Q: The target is a YgjP-like metallopeptidase domain-containing protein from Coriobacteriales.

Target sequence: MDSTSYTLYVRCGDERLGAVPVCVTRKLVRNLNLRVRGDGSVVASVPWRTSRARAQEFLDAHAGWIAERVSRKAERQVESREAAPSPAYALWGCEHRTADGHTPTAAELDELWRREVERALPGVIARMEPLVGAHASSWQLRAMSSRWGSCTPARGSIRINVRLAAYPPECLDYVVAHELAHLIEPSHNARFHAIVARAIGNERAIRARLRQPPATA

Starting minibinder: MLLTGEVDVPDSVLPPDAELKRISGYLMNADGEILTAPFVDEYKSKDGNKVTFEIDVEDPSDKYAFLITEFVVKKDGKTEVIKIKNPLTVELVN

Structure prediction before any mutation:
């Protein structure tokens, strides 16, 4: 007497798939059925007296359908894993994911990053102003498309890009020191870099990091 | 769990001198997703070209449509596969 469940294999002609395993279950049913579950597993139900040879013939008749369905499930899983920039976002140089699977909008990310910079900035200012030897009258947080910060020396005001919260914390340190240094030296000359070096020991590495995507896999 | 379907097989597929051997196609849920690929080889009842059959489903509380795409008939001792261009749609019931 044959067991109620057994495995058969289907050659689908797709070299990537090889022989696809199918869990065949004998049931009190009249007709054969075949499905590909959400996890990519392939299952079949057959009448109790269906021979293994008949079950194999049924599966082989569906080889193309099995291949297509299994391939589509595998491709979705690979795409979700490798390309899953949606529900993922960068925060302080690390990858984070939303708890509910919601994909944050650009506006939601900018607001999240604004709050993070707002929280971090007083401590960074307190460290960087003495080291640079400059004091700014005001600080503004903005989502900026073309630069990490700006300085208006005549007003003593500095703008900081909220998107720095996507990068490692040393990137915010650097941009704060950089904009403060512009209160002393407007141009990016040797004097400017000497001023920044009083606060930032690895300027070249941080500038290189800011040219890369905010989170690296 | 068994759901029941009923189809009136067209005379162009099943003339009086032919024997119906198989109905096959795909099961679709209310969301339009193709879930299963049944072979219907045996019938619950048969009255001329009107046949009633059962399909095993995993979730009987869901709604299913069986999209019939192919028939296998036997005529004069020979088996013929008939693929239809427009699927016949059968709603399954409990």
């Amino acid at each position: 007497m044959d067991s109620t469940s057994y495995t058969l294999y289907v050659r689908c002609g797709d070299e990537r798939l090889g022989a696809v395993p199918v869990c065949v279950t004998r049931k009190l049913v009249r007709n054969l059925n075949l499905r590909v579950r959400g996890d990519g597993s392939v299952v079949a139900s057959v009448p109790w007296r269906t021979s293994r040879a008949r079950a194999q013939e049924f599966l082989d008749a569906h080889a193309g359908w099995i291949a297509e369905r299994v391939s589509r499930k595998a491709e979705r899983q690979v795409e979700s894993r490798e390309a899953a920039p949606s529900p993922a976002y960068a925060l302080w140089g690390c990858e984070h994911r939303t708890a509910d699977g919601h994909t944050p909008t650009a506006a939601e990310l900018d607001e999240l990053w604004r709050r993070e910079v707002e929280r971090a900035l007083p401590g960074v200012i307190a460290r960087m102003e003495p080291l640079v030897g400059a004091h700014a009258s005001s600080w503004q947080l903005r989502a900026m498309s073309s630069r990490w910060g700006s300085c208006t020396p005549a007003r003593g005001s500095i703008r900081i890009n909220v998107r720095l919260a996507a990068y490692p914390p040393e990137c915010l340190d650097y941009v704060v020191a950089h904009e403060l240094a512009h209160l002393i030296e407007p141009s990016h000359n040797a004097r400017f870099h000497a001023i920044v070096a009083r606060a930032i020991g690895n300027e070249r590495a941080i500038r290189a990091r800011l040219r890369q995507p905010p989170a690296t896999a | 769990m068994l759901l029941t379907g009923e189809v009136d097989v067209p005379d162009s597929v099943l003339p009086p001198d032919a024997e119906l051997k198989r109905i096959s196609g795909y099961l679709m849920n209310a969301d339009g997703e193709i879930l299963t690929a049944p072979f219907v080889d045996e019938y619950k009842s048969k009255d001329g070209n009107k046949v009633t059959f059962e399909i095993d489903v995993e979730d009987p509380s869901d709604k299913y449509a069986f999209l019939i795409t192919e028939f296998v008939v036997k005529k004069d001792g020979k088996t013929e596969v008939i693929k239809i261009k427009n699927p016949l749609t059968v709603e399954l019931v409990n």

A: All structures and binding outcomes here are computed predictions, not measurements.

Q: In the first trial, binder Phe39 pairs its backbone with target Leu32 and rests against Leu32, Phe58, Ala61 and His62. Is Phe39 to Asp favourable for binding?

A: No, it is predicted to be unfavourable. No reliable binding pose emerges, possibly because the starting design depends on that aromatic packing.

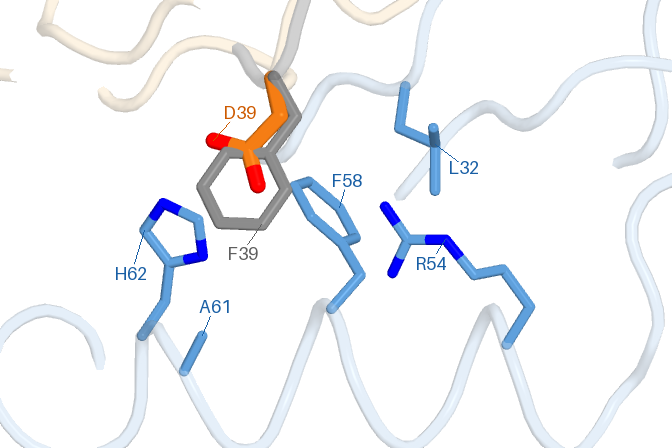
Phe39 to Asp overlaid on the starting pose, with the old side chain gray, the new one orange, and target Leu32, Arg54, Phe58, Ala61 and His62 blue. Each close-up shows one of several predicted models, with close polar atoms joined by dashes; the text counts only contacts that most of the models share.

Q: Binder Leu35 only grazes target Leu34, Arg35, Val36 and Trp65. Is Leu35 to Ser predicted to bind more strongly?

A: No, more weakly, and its placement is uncertain. Such slight contacts don't explain the loss.

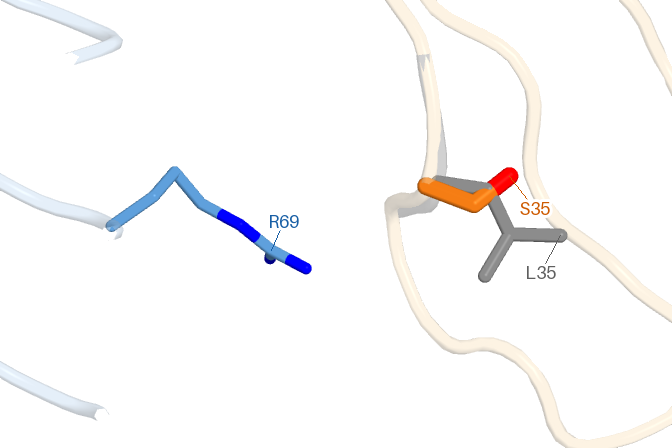
Leu35 to Ser on the starting pose, with target Arg69.

Q: Binder Tyr26 lies against target Trp65. Does Tyr26 to Leu improve, impair or maintain binding?

A: It is expected to impair it. The variant finds no convincing pose, perhaps because leucine cannot replace the contact between aromatic rings.

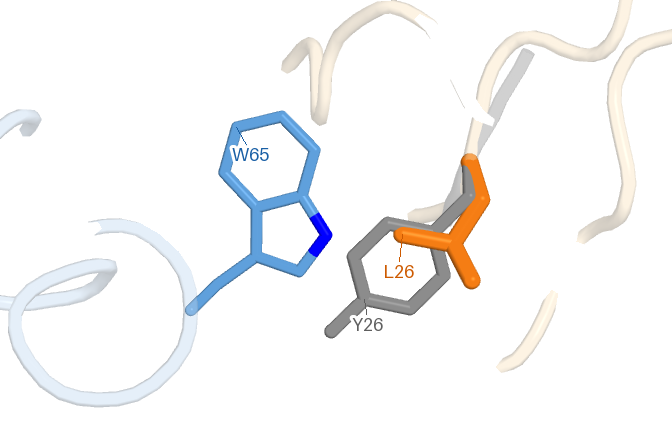
Tyr26 to Leu on the starting pose, with target Trp65.

Q: Binder Ala37 hydrogen-bonds through its backbone to target Asn33 and Leu34, and touches His62 and Trp65. Does Ala37 to Pro enhance affinity?

A: No, predicted affinity is diminished, with no dependable pose. Proline lacks the backbone NH that pairing with the target's strand probably needs.

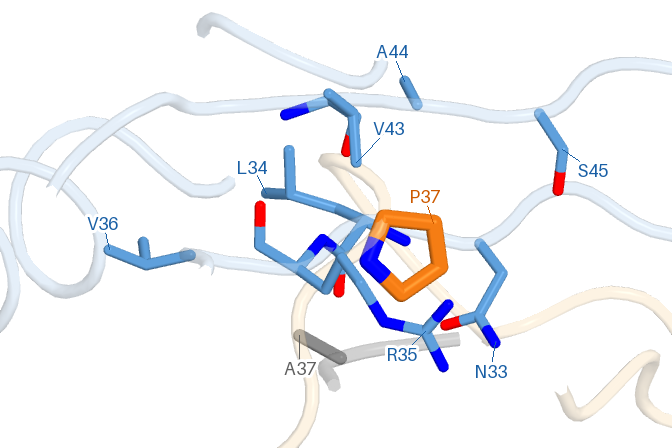
Ala37 to Pro on the starting pose, with target residues including Asn33, Leu34 and Arg35.

Q: Binder Glu54 forms a salt bridge with target Arg30 and a backbone hydrogen bond to Asn31. Is Glu54 to Leu a favourable change?

A: No, the prediction is unfavourable. The binder cannot be placed with confidence, plausibly because the charge pairing is gone.

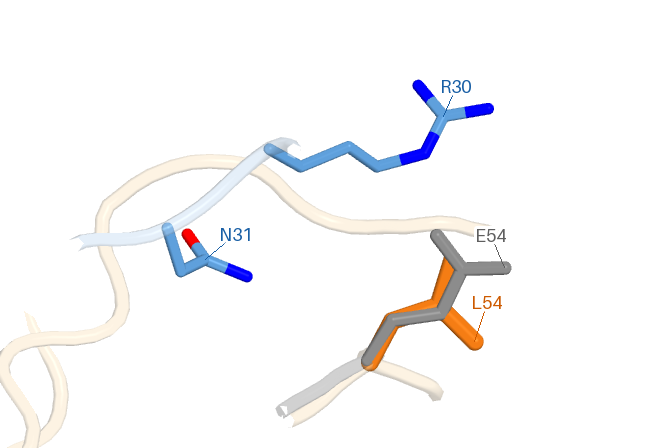
Glu54 to Leu on the starting pose, with target Arg30 and Asn31.

Q: Binder Thr36 hydrogen-bonds to target Asn33 and contacts both it and Arg35. Is Thr36 to His predicted to bind more tightly?

A: No, it appears weaker, and the arrangement of the complex is unclear. The histidine ring may be too bulky here.

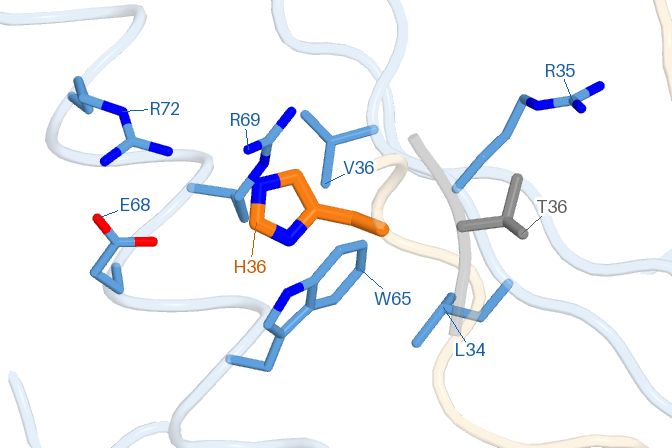
Thr36 to His on the starting pose, with target residues including Leu34, Arg35 and Trp65.

Q: Binder Pro38, in the strand that pairs with the target, touches target Asn33. What is the estimate for Pro38 to Ile?

A: Predicted binding improves greatly, and this variant replaces the start as the current lead. The pose shifts, and Ile38 sits against target Asn31. Binder Leu2 moves from target Val29 to Arg30, and binder Tyr26 reaches target His62. Binder Thr36 trades target Arg35 for Leu34 and loses its hydrogen bond to Asn33. Replacing proline with a strand-favouring residue probably regularises the pairing strand.

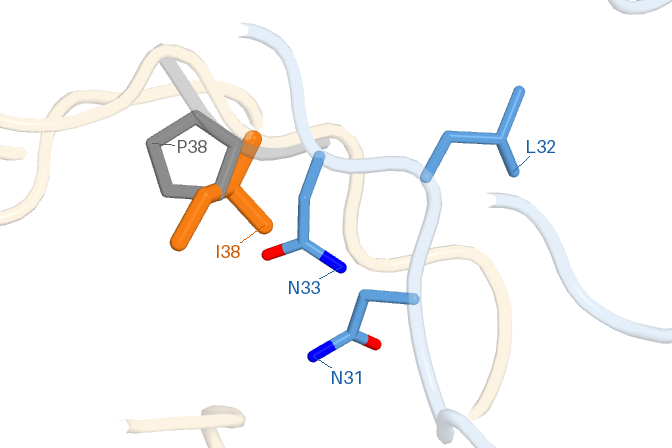
Pro38 to Ile, with target Asn31, Leu32 and Asn33.

Q: Binder Thr36 now rests on target Asn33 and Leu34. Does Thr36 to Ser enhance affinity over the current lead?

A: Yes, computed affinity is enhanced, so Ser36 is carried forward with Ile38. Serine restores the hydrogen bond to target Asn33, which binder Ile38 now also touches, while binder Asp56 exchanges a hydrogen bond to target Asn33 for one to Asn31. The smaller side chain may position its hydroxyl more easily.

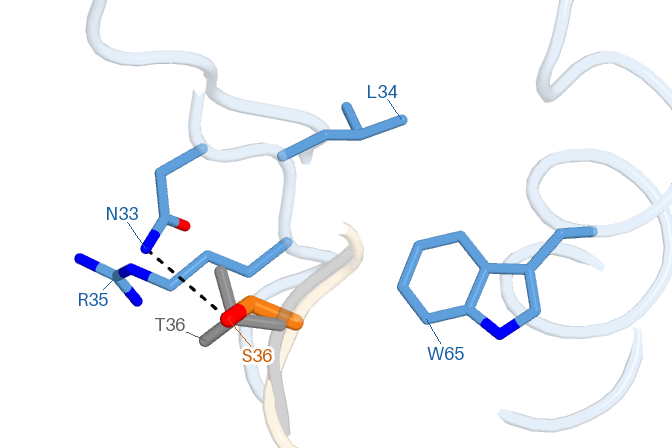
Thr36 to Ser, with target Asn33, Leu34, Arg35 and Trp65.

Q: Binder Ile38 lies against target Asn31 and Asn33. Is Ile38 to Leu favourable?

A: No, it is modelled as unfavourable. Leucine keeps only the Asn33 contact, although binder Glu58 gains a salt bridge with target Arg35. Its different branching may fit this surface less well.

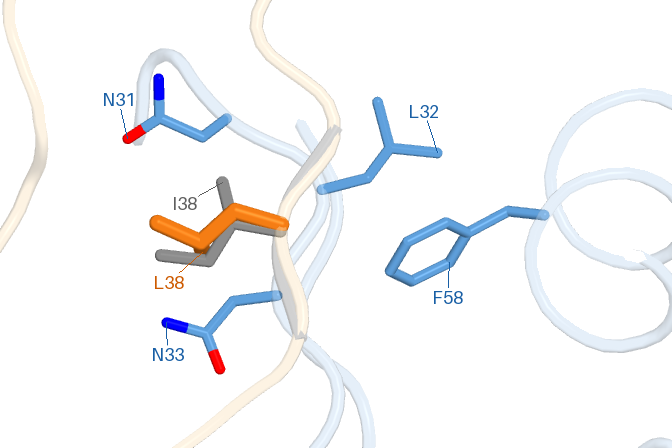
Ile38 to Leu, with target Asn31, Leu32, Asn33 and Phe58.

Q: Is Ile38 to Lys, beside those same target asparagines, predicted to bind more strongly?

A: No, it appears comparable, and Ile38 stays. Lysine touches and hydrogen-bonds to both asparagines, so its long chain and polar tip may make up for isoleucine's shape.

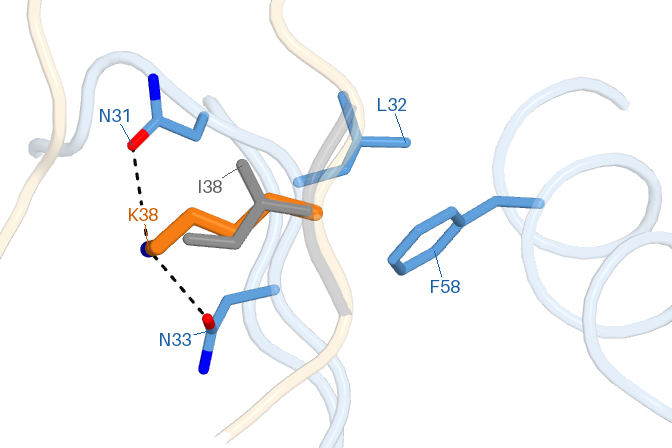
Ile38 to Lys, with target Asn31, Leu32, Asn33 and Phe58.

Q: In the current lead, binder Ala37 pairs its backbone with target Leu34 and nestles against Leu34, His62 and Trp65. Does Ala37 to Pro improve, impair or maintain binding here?

A: It is predicted to impair it. Proline keeps the packing but loses the backbone bond, and binder Ser36 and Ile38 let go of target Asn33. New links from binder Arg22 to target Glu57 and from binder Ser36 to target Leu34 apparently cannot offset the broken strand pairing.

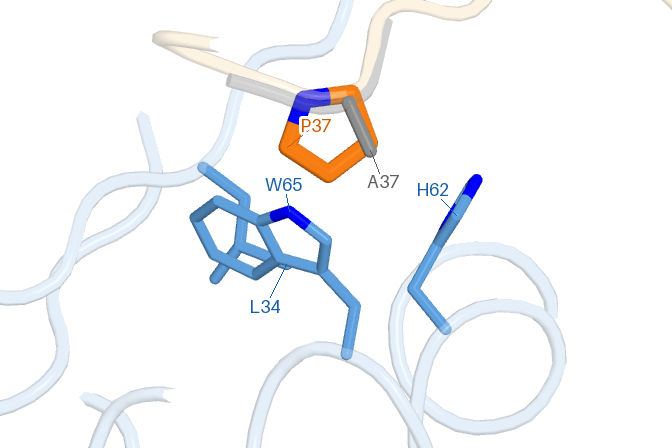
Ala37 to Pro, with target Leu34, His62 and Trp65.

Q: Binder Leu2, in the first strand, touches target Arg30. Does Leu2 to Val enhance affinity?

A: No, predicted affinity is comparable, so Leu2 remains. Valine still reaches target Arg30, and binder Glu54 now leans on it too. The shorter hydrophobic side chain seems sufficient.

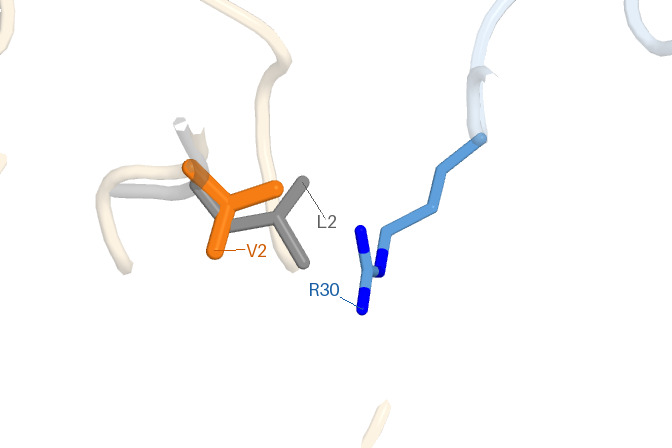
Leu2 to Val, with target Arg30.

Q: Binder Asp56 contacts target Val29 and Arg30 and hydrogen-bonds to the backbone of Arg30 and Asn31. Is Asp56 to Ile favourable?

A: No, the computed effect is unfavourable. Isoleucine retains only the Val29 contact, while binder Leu2 loses target Arg30 and binder Ala37 loses target Trp65. Salt bridges form elsewhere, but probably cannot replace the aspartate's hold on this target loop.

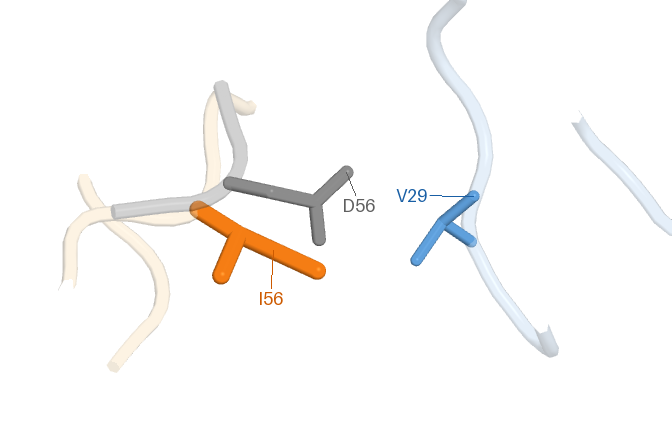
Asp56 to Ile, with target Val29.

Q: Back at binder Ile38, against target Asn31 and Asn33, is Ile38 to Tyr predicted to bind more strongly?

A: No, it appears to bind more weakly. Tyrosine keeps both contacts and hydrogen-bonds to Asn33, so its own contacts don't explain the result. Binder Ala37 does lose target Trp65, suggesting that the ring disturbs the neighbouring fit.

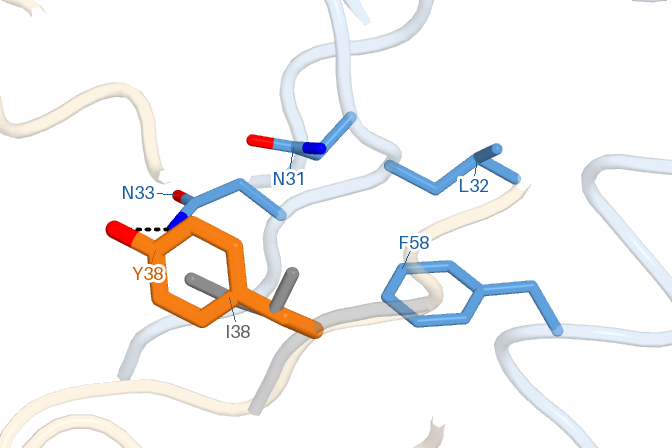
Ile38 to Tyr, with target Asn31, Leu32, Asn33 and Phe58.

Q: Binder Phe39 pairs its backbone with target Leu32 and now sits among Leu32, Phe58 and His62. What is the estimate for Phe39 to Ile?

A: The mutation is expected to impair binding. The backbone bond survives, but packing against target Leu32 goes, and binder Tyr26 loses target His62. Isoleucine seems to give up contact without offering anything in return.

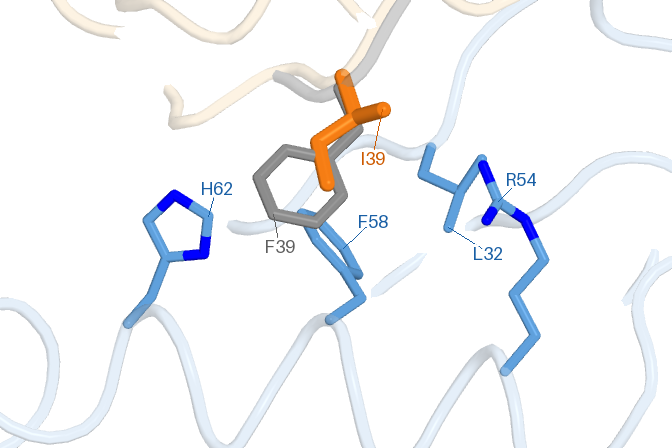
Phe39 to Ile, with target Leu32, Arg54, Phe58 and His62.

Q: With binder Phe39 still against target Leu32, Phe58 and His62, does Phe39 to Asp enhance affinity over the current lead?

A: Yes, predicted affinity is enhanced, and Asp39 is kept. It preserves the backbone bond and contact with target Leu32 and Phe58, adding a salt bridge with Arg54 and a hydrogen bond to His62, though binder Tyr26 loses its contact with that histidine. The same mutation fares worse in the starting design. Ile38 and Ser36 may set the strand where aspartate can reach these partners, but their separate roles in this reversal are untested.

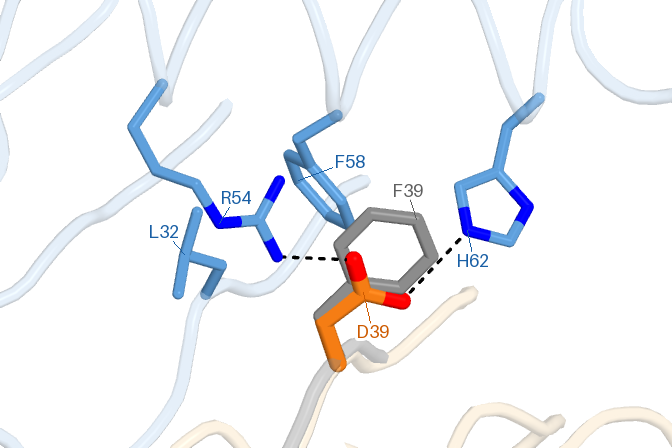
Phe39 to Asp, with target Leu32, Arg54, Phe58 and His62.

Q: Which design is best overall?

A: The one combining Thr36 to Ser, Pro38 to Ile and Phe39 to Asp. Its predicted binding is far better than the start's, and its interface is modelled with confidence.

Final sequence: MLLTGEVDVPDSVLPPDAELKRISGYLMNADGEILSAIDVDEYKSKDGNKVTFEIDVEDPSDKYAFLITEFVVKKDGKTEVIKIKNPLTVELVN

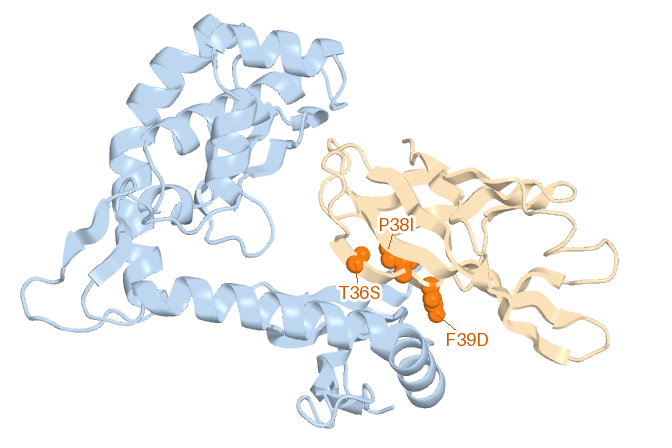
The final complex, with the target pale blue, the binder pale orange and the side chains that differ from the start as orange spheres.

Q: What does this target want from a binder?

A: The predictions favour a binder strand at positions 36 to 39 that pairs with the backbone of target Leu32 and Leu34. They prefer a small hydroxyl side chain at 36, alanine over proline at 37, and isoleucine or lysine at 38. With Ser36 and Ile38 in place, they favour aspartate at 39, facing target Arg54 and His62.

Around that strand, they favour aromatic binder Tyr26 against target Trp65, and acidic binder Glu54 and Asp56 along the target loop at Arg30 and Asn31. Binder position 2 accepts leucine or valine.

They argue against proline in the pairing strand, serine at 35, histidine at 36, leucine or tyrosine at 38, isoleucine at 39, and hydrophobic replacements for the acids at 54 and 56.